A binder for this site on a Methanobrevibacter plasmid stabilization system protein faces a mixed chemical problem. Leucine, isoleucine and valine side chains on the target's helices and a neighbouring strand lie among lysines and acidic residues. Covering the nonpolar groups releases water, but covering a charge without giving it a partner is costly.

The target sequence is: MSLKKDTYNITLTPSADKYLKHLSKRNKDDVKRIIDTIKEIPDNQYNYKSLEGKFKGAKRARTGDYRIIFTINKKNKPFEIRIHEIGLRKNIYK

The starting binder, a helical miniprotein of 80 residues, is: MTEQEKMLKKILQEEMDVILDEGDKRGMTMAQVVQFSSIFTNVVFKFEEDINKKYTTEESLRKAIHKMGFILMEIYLANQ

This is the structural model for those sequences.
């Protein structure tokens, strides 16, 4: 039995939520992979590289051609994972 | 990972299609869908031993997990 998997509160920016909502109508398998990747963030939190430039201070997860830009905030409990942007690798930094 | 854990993970992955469809139907945000899916997975694995003792065929296990999903979603939405 895994301990403390749900000590993190997951939030999405409006743009990230909209992206997933639209993708779910055309490609549920991709959405499921993205959701799985998001759910794994707490267990992998020390393995993500910090980003520079536009997303300075954020981290990036990936699944296939998708990139997920997020931050982890541990100031208060429950801890927060905020998903800032989701998109294809060729488009995510525009 | 045991064969029972593999089967539960398979069933939960398949139930994600149901959760996505039902979440859309009920007007859930994707943040709510992600949060709910995490809660649902954790509940199933927290009670894994009891579930596997009671539901000994793949078919009975699928039906039980599906029913749990709807019950948990009702509780989740009532608390939003």
């Amino acid at each position: 039995m895994s301990l403390k998997k749900d000590t993190y509160n997951i939030t999405l920016t409006p743009s990230a939520d909209k992206y997933l909502k639209h993708l779910s109508k055309r490609n549920k398998d991709d959405v499921k992979r993205i959701i799985d990747t998001i759910k794994e963030i707490p267990d992998n939190q020390y393995n993500y590289k910090s980003l520079e430039g536009k997303f300075k201070g954020a981290k990036r997860a990936r699944t296939g051609d998708y990139r997920i830009i997020f931050t982890i905030n541990k100031k208060n409990k429950p801890f927060e994972i905020r998903i800032h942007e989701i998109g294809l690798r060729k488009n995510i930094y525009k | 990972m045991t064969e029972q854990e593999k089967m539960l993970k398979k069933i939960l992955q398949e139930e994600m299609d149901v959760i996505l469809d039902e979440g859309d139907k009920r007007g859930m945000t994707m943040a709510q869908v992600v949060q709910f899916s995490s809660i649902f997975t954790n509940v199933v694995f927290k009670f894994e031993e009891d579930i596997n003792k009671k539901y000994t065929t793949e078919e009975s296990l699928r039906k039980a997990i599906h029913k749990m999903g709807f019950i948990l979603m009702e509780i989740y939405l009532a608390n939003q």

Its first helix lies against the target's K28 and K32, and its second runs from the target's D17 past I10 and I35. Every structure and every gain or loss in binding described here is computed by a model, and none is measured. All changes are to the binder, and each candidate is built on the best design so far.

## Candidate 1: D17Q/A31Y

The binder's D17 forms a salt bridge with target K32, although it also lies near the like-charged D29. Binder A31 rests on target L12 and makes a backbone hydrogen bond to target D17. With D17Q/A31Y, predicted binding goes down sharply. No reliable bound arrangement emerges. Glutamine gives up a charge pair and tyrosine may be too large for the alanine's space, so either could be responsible.

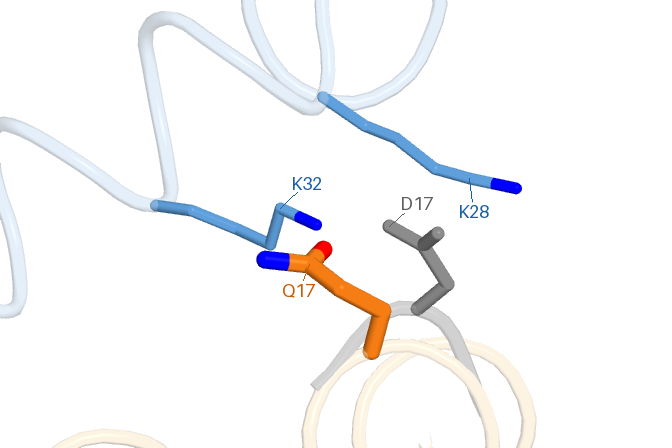
D17Q near target K28 and K32 in superimposed designs, with the old side chain gray, the new one orange and target residues blue. In every panel, a dashed line is a polar contact in that particular model; a bond that most other predictions lack is treated as absent in the text.

## Candidate 2: D17Y/F47M

This candidate replaces the same aspartate, along with binder F47, which only grazes target M1. With D17Y/F47M, modelled binding holds steady. The tyrosine lies against target K28, D29 and K32 and hydrogen bonds to D29, while the methionine finds no lasting partner. Packing and a hydrogen bond may compensate for the lost salt bridge. The starting design stays.

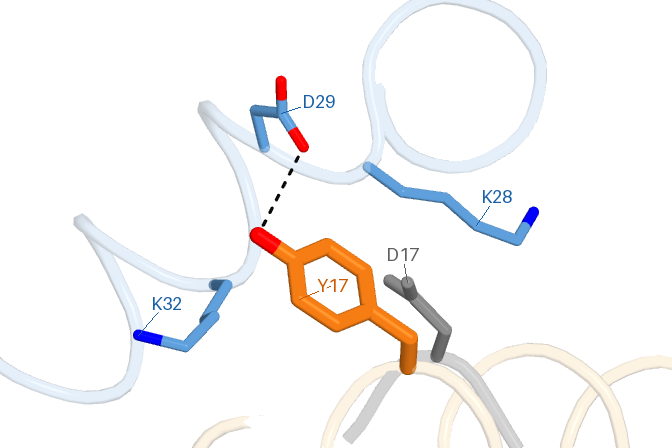
D17Y beside target K28, D29 and K32.

## Candidate 3: Q4L/F70M

Neither Q4, in the binder's first helix, nor F70, in its third, has a steady contact with the target. In simulations of the complex, the Q4L/F70M variant is predicted to bind more favorably than the starting design. The new residues make no steady contact either, so any effect is presumably indirect, perhaps through the way the helices settle. Elsewhere, binder M16 reaches target I35, binder L20 meets K32 and binder S37 hydrogen bonds to K39, while binder Q13 loses its backbone bond to K32. Both changes are carried forward.

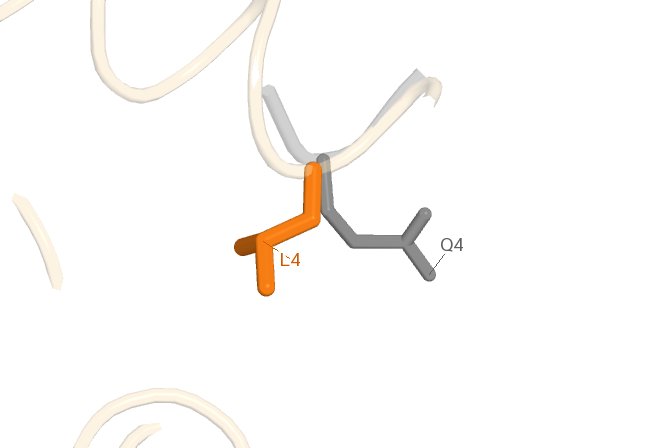
Q4L in superimposed designs, with no target residue close enough to be drawn.

## Candidate 4: L20W/T41Y

Binder L20 sits against target V31 and K32, and binder T41 hydrogen bonds to target K39. The L20W/T41Y variant looks, in the model, like a far worse binder than the best design so far. It has no dependable placement on the target. Both changes add large rings, and crowding at either position could keep the helices from seating.

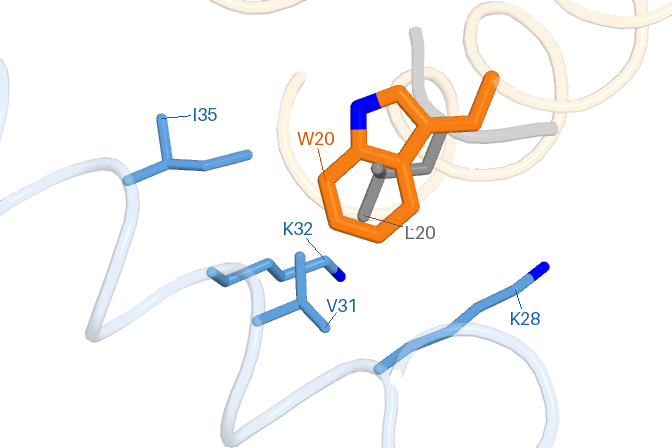
L20W among target K28, V31, K32 and I35.

## Candidate 5: D24M/S37N

Binder D24 lightly touches target K21, and binder S37 hydrogen bonds to target K39. From what the model says, D24M/S37N likely diminishes binding a great deal. The methionine leans on target K25 and the asparagine keeps the bond to K39, though binder L20 slips off K32. These modest differences do not explain so large a loss, but removing an acid near target lysines may contribute.

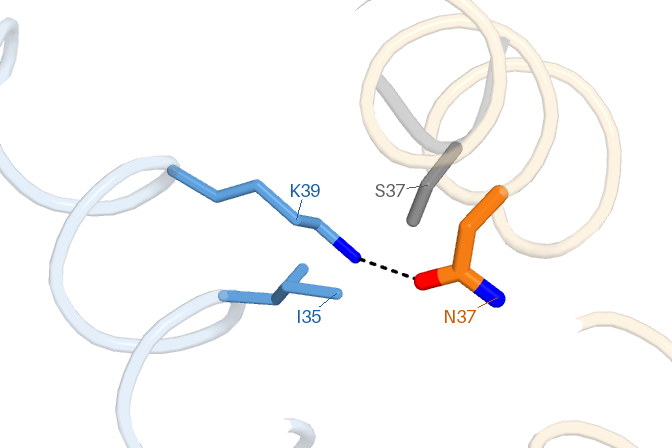
S37N beside target I35 and K39.

## Candidate 6: M30Y/S38G

Binder M30 nestles against target D17, L20 and K21, with a backbone hydrogen bond to that aspartate. Binder S38 brushes target I10 and K39. For M30Y/S38G, computed binding goes down steeply. The model cannot settle on a complex. A rigid tyrosine may not fit where flexible methionine does, and glycine tends to destabilize a helix.

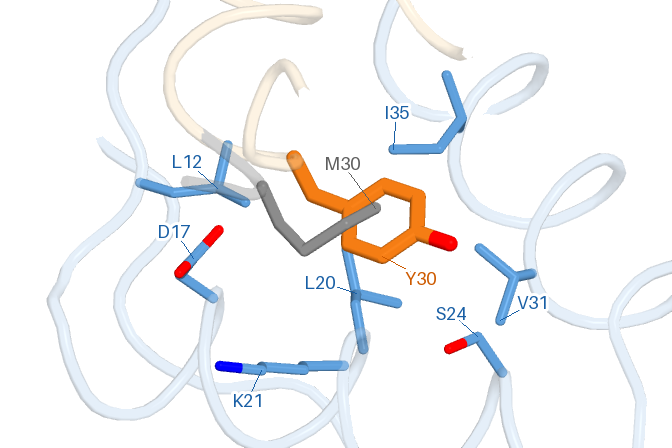
M30Y among target L12, D17, L20, K21 and I35.

## Candidate 7: M30F/T41E

Here the methionine that lies on target D17, L20 and K21 changes together with binder T41, a hydrogen-bonding partner of target K39. With M30F/T41E, predicted binding weakens. The phenylalanine keeps the backbone bond and touches target L20, K21 and I35, and the glutamate forms a salt bridge with K39. However, binder M28 loses its backbone bond to K21, and binder D17 and L20 no longer press on K32. The ring may displace its neighbours enough to outweigh the new contacts, though the glutamate could share the blame.

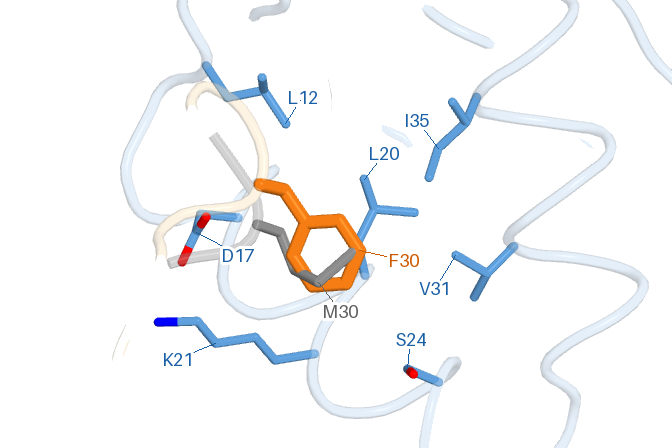
M30F among target L12, D17, L20, K21 and I35.

## Candidate 8: A31E/S38T

Binder A31 lies on target L12 with its backbone bonded to target D17, whereas binder S38 has only glancing contact with I10 and K39. From simulations, the A31E/S38T variant is expected to bind much less favorably than the best design so far. No trustworthy complex results. Glutamate would bring a negative charge beside a leucine and an aspartate, a plausible cause, but threonine also suits helices poorly.

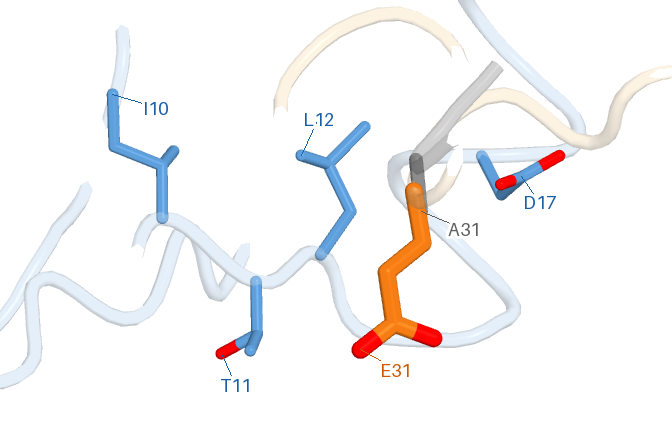
A31E near target I10, T11, L12 and D17 in superimposed designs.

## Candidate 9: M30K/V34I

Binder M30 covers target L20 between D17 and K21, and one helical turn away binder V34 fits against target I10, L12 and I35. The M30K/V34I variant is predicted to be a much poorer binder. Its position on the target is left uncertain. Lysine would place a charge against a leucine and near another lysine, while isoleucine adds bulk where space may be short.

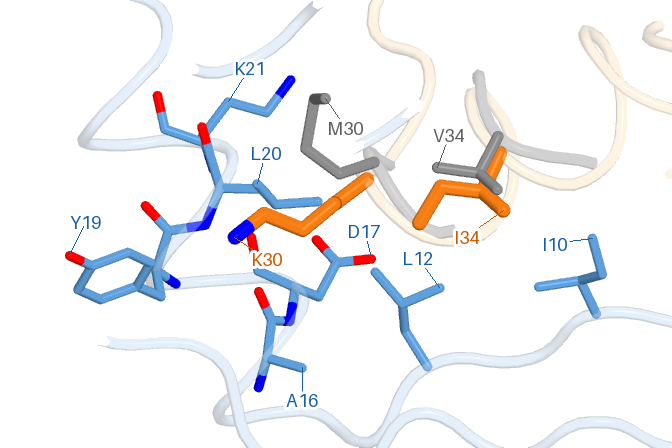
M30K and V34I near target I10, L12, D17, L20 and K21 in superimposed designs.

## Candidate 10: Q13E/M16L

Binder Q13 just reaches target K32 and D36, and binder M16 lies across K32 and I35. According to the model, Q13E/M16L likely enhances binding. Leucine keeps the methionine's partners, and the glutamate sits near target D36, seemingly an unfavorable pairing. The gains appear elsewhere: binder K9 forms a salt bridge with target E40, and binder D17 adds packing and a backbone hydrogen bond with K28. Leucine may seat the helix better, or the added negative charge may suit this lysine-rich face. Both changes are carried forward.

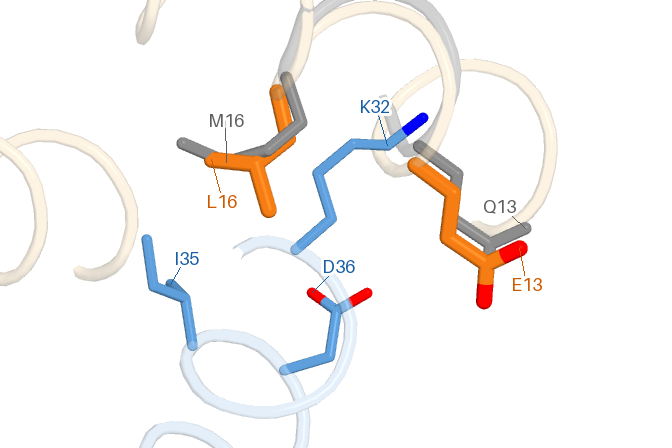
M16L and Q13E beside target K32, I35 and D36.

## Candidate 11: D17Y/L20I

Binder D17 now forms salt bridges with target K28 and K32, and binder L20 touches those lysines and V31. For D17Y/L20I, predicted binding stays put. The tyrosine again hydrogen bonds to target D29 and lies along K32, while isoleucine contacts K32 and I35. As in candidate 2, a polar ring seems able to stand in for the charge. The pair is not kept.

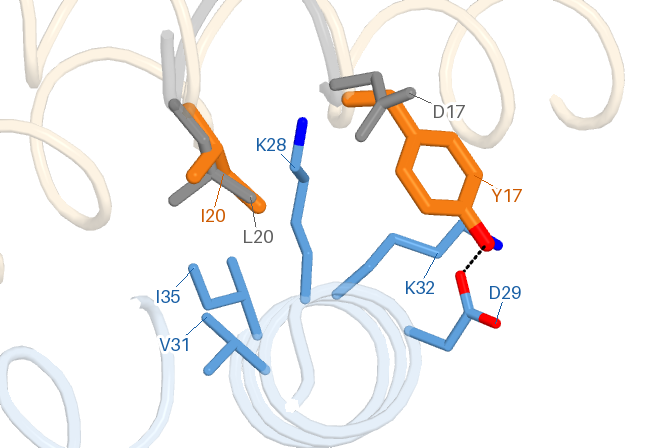
D17Y and L20I beside target K28, D29, V31, K32 and I35.

## Candidate 12: A31N/T41R

Binder A31 sits against target L12 and D17, and binder T41 both touches and hydrogen bonds to target K39. With A31N/T41R, modelled binding weakens greatly. No convincing bound structure is found. Arginine could repel K39, but every replacement for A31 has now accompanied this kind of result, suggesting little room beyond a methyl group.

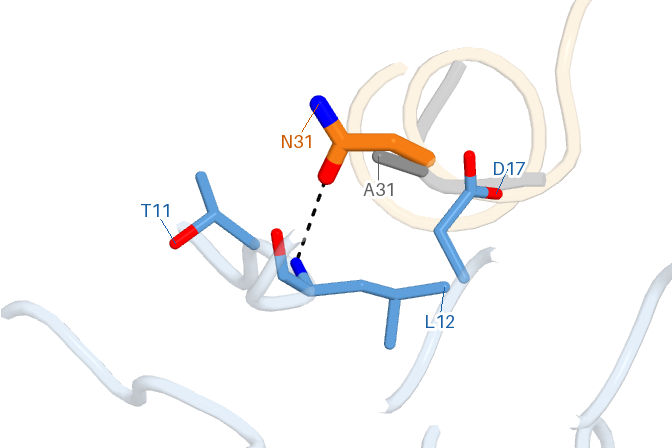
A31N beside target T11, L12 and D17.

## Candidate 13: L20I/K46R

Binder L20 contacts target K28, V31 and K32, while binder K46 grazes target M1. In simulations, the L20I/K46R variant is predicted to bind about as favorably as the best design so far. Isoleucine touches target K28 and I35, arginine approaches the like-charged target K4, and binder D17 loses its backbone bond to K28. Position 20 appears to accept either aliphatic shape. Neither change is kept.

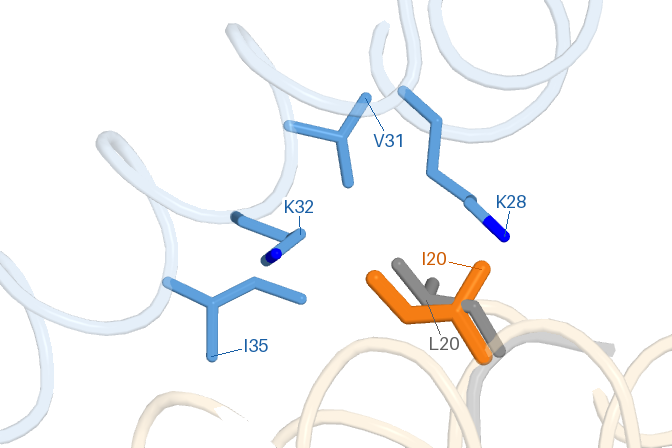
L20I among target K28, V31, K32 and I35.

## Candidate 14: E13D/S37D

Binder E13 lies near target D36, and binder S37 hydrogen bonds to target K39. The E13D/S37D variant looks, by prediction, like neither a better nor a worse binder. Binder D13 forms a salt bridge with target K32 and binder D37 with K39, but both lie close to target D36. Attraction and repulsion may roughly cancel, and the best design so far is unchanged.

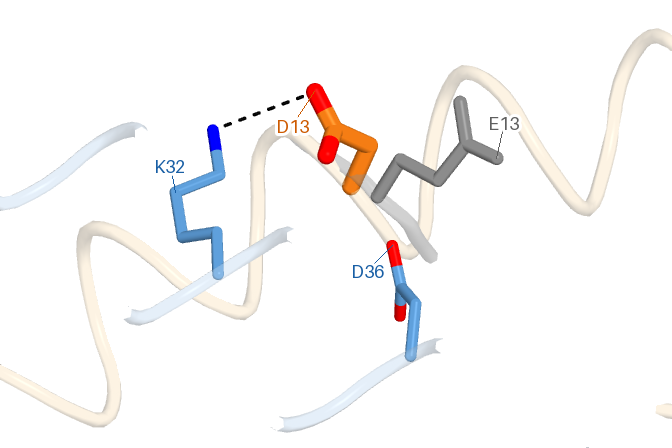
E13D beside target K32 and D36.

## Candidate 15: L16F/V34L

Binder L16 rests on target K32 and I35, and binder V34 on I10, L12 and I35. The model indicates that L16F/V34L likely diminishes binding severely. The binder shifts, and the salt bridge between its K9 and target E40 breaks. Phenylalanine retains its partners, but the new leucine keeps only I35. Together with candidate 9, this suggests that a side chain larger than valine disturbs the fit against the target's strand.

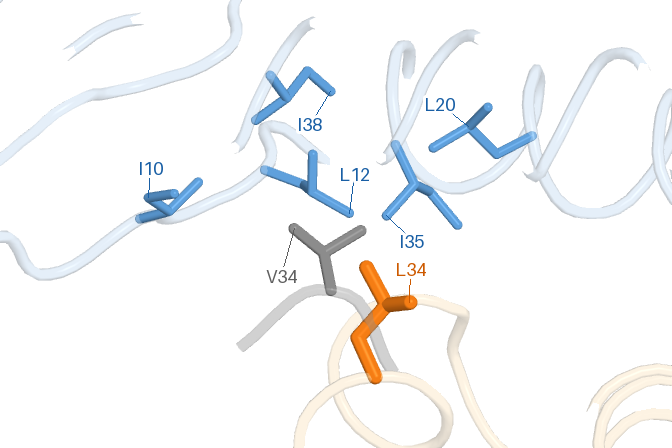
V34L among target I10, L12, L20, I35 and I38.

## Candidate 16: L16Y/S38Y

The leucine on target K32 and I35 changes again, this time with binder S38, which skims target I10 and K39. For L16Y/S38Y, computed binding stays about level. Binder Y16 keeps the old contacts and hydrogen bonds to target D36 and K39. Binder Y38 bonds to the backbone of target Y8 and lies against Y8, I10, K39 and P42. Meanwhile, binder K9 loses its salt bridge and binder D17 loosens its hold on K28, which may offset the gains. There is evidently room for rings here, but they are not kept.

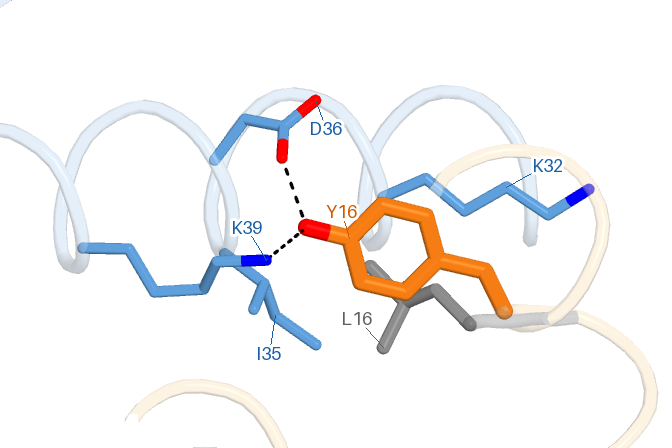
L16Y beside target K32, I35, D36 and K39.

## Candidate 17: M30I/S37N

Binder M30 lies on target D17, L20 and K21, and binder S37 hydrogen bonds to target K39. With M30I/S37N, predicted binding weakens markedly. Isoleucine keeps the methionine's contacts, but asparagine hardly reaches K39. Binder V34 leaves target L12, and the K9 salt bridge and binder D17's backbone bond to K28 disappear. Branching at position 30 may unseat the helix, although S37N also accompanies the large loss in candidate 5.

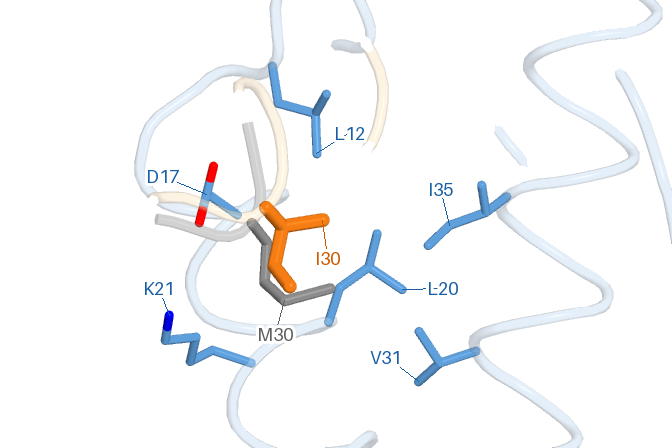
M30I among target L12, D17, L20, K21, V31 and I35.

## Candidate 18: S38E/K46L

Both original residues make only faint contact, binder S38 with target I10 and K39 and binder K46 with target M1. From simulations, the S38E/K46L variant is expected to bind far less favorably than the best design so far. Glutamate forms no salt bridge with K39, and leucine has no steady partner. The same supporting contacts of binder K9, D17 and V34 are lost as in candidate 17. An unpaired charge near target I10 may be costly, but the contacts leave the cause unclear.

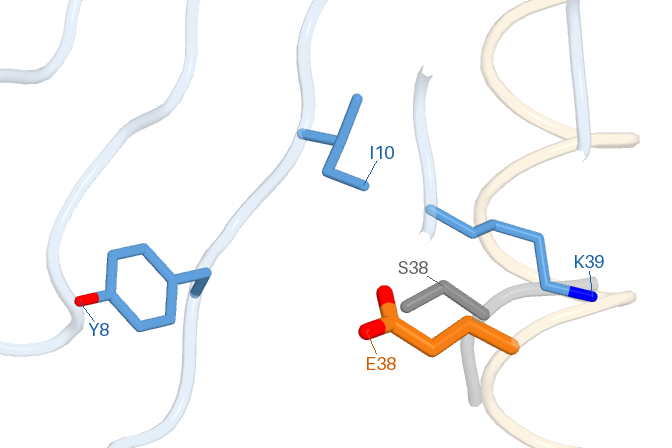
S38E beside target Y8, I10 and K39.

## What the target asks of a binder

The best design overall is candidate 10, which carries Q4L/Q13E/M16L/F70M and is predicted to bind better than the starting design, with a confidently modelled interface.

Its sequence is: MTELEKMLKKILEEELDVILDEGDKRGMTMAQVVQFSSIFTNVVFKFEEDINKKYTTEESLRKAIHKMGMILMEIYLANQ

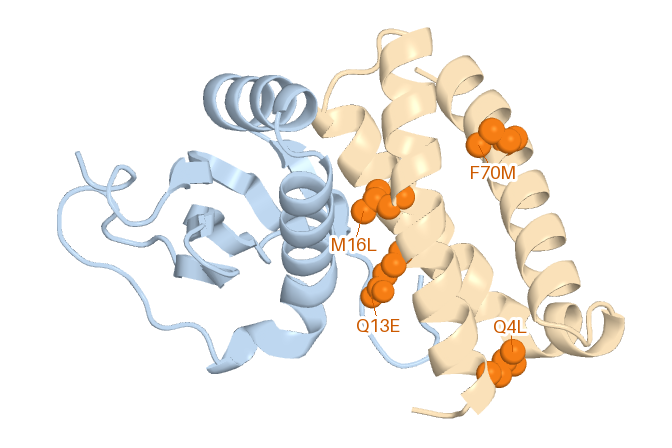
The whole final complex, with the target pale blue, the binder pale orange and side chains that differ from the start as orange spheres.

Because every candidate combines changes, preferences at single positions remain inferences. The predictions favor a closely fitted nonpolar core on the binder's second helix: flexible methionine at 30 against target L20 and K21, alanine at 31 against L12, and valine at 34 against I10, L12 and I35. Backbone hydrogen bonds to target D17 and K21 help position this region. Every candidate that alters this core is predicted to fare worse.

On the first helix, the predictions favor leucine at 16 and leucine or isoleucine at 20, covering target V31, I35 and the hydrocarbon stems of nearby lysines. Tyrosine is tolerated at 16 and 17, as it is at 38 on the second helix, and in each case it finds a hydrogen-bonding partner.

Around this core, the favored design pairs binder D17, D21 and D24 with target K28, K32 and K21, and binder K9 with target E40. The small hydroxyl side chains of binder S37 and T41 meet target K39. The predictions argue against rings, branching or charge at 30, extra bulk at 31 or 34, and, less certainly, tryptophan at 20, asparagine at 37, glycine, threonine or glutamate at 38, and larger residues at 41. They favor preserving the fit of both helices over adding contacts that disturb it.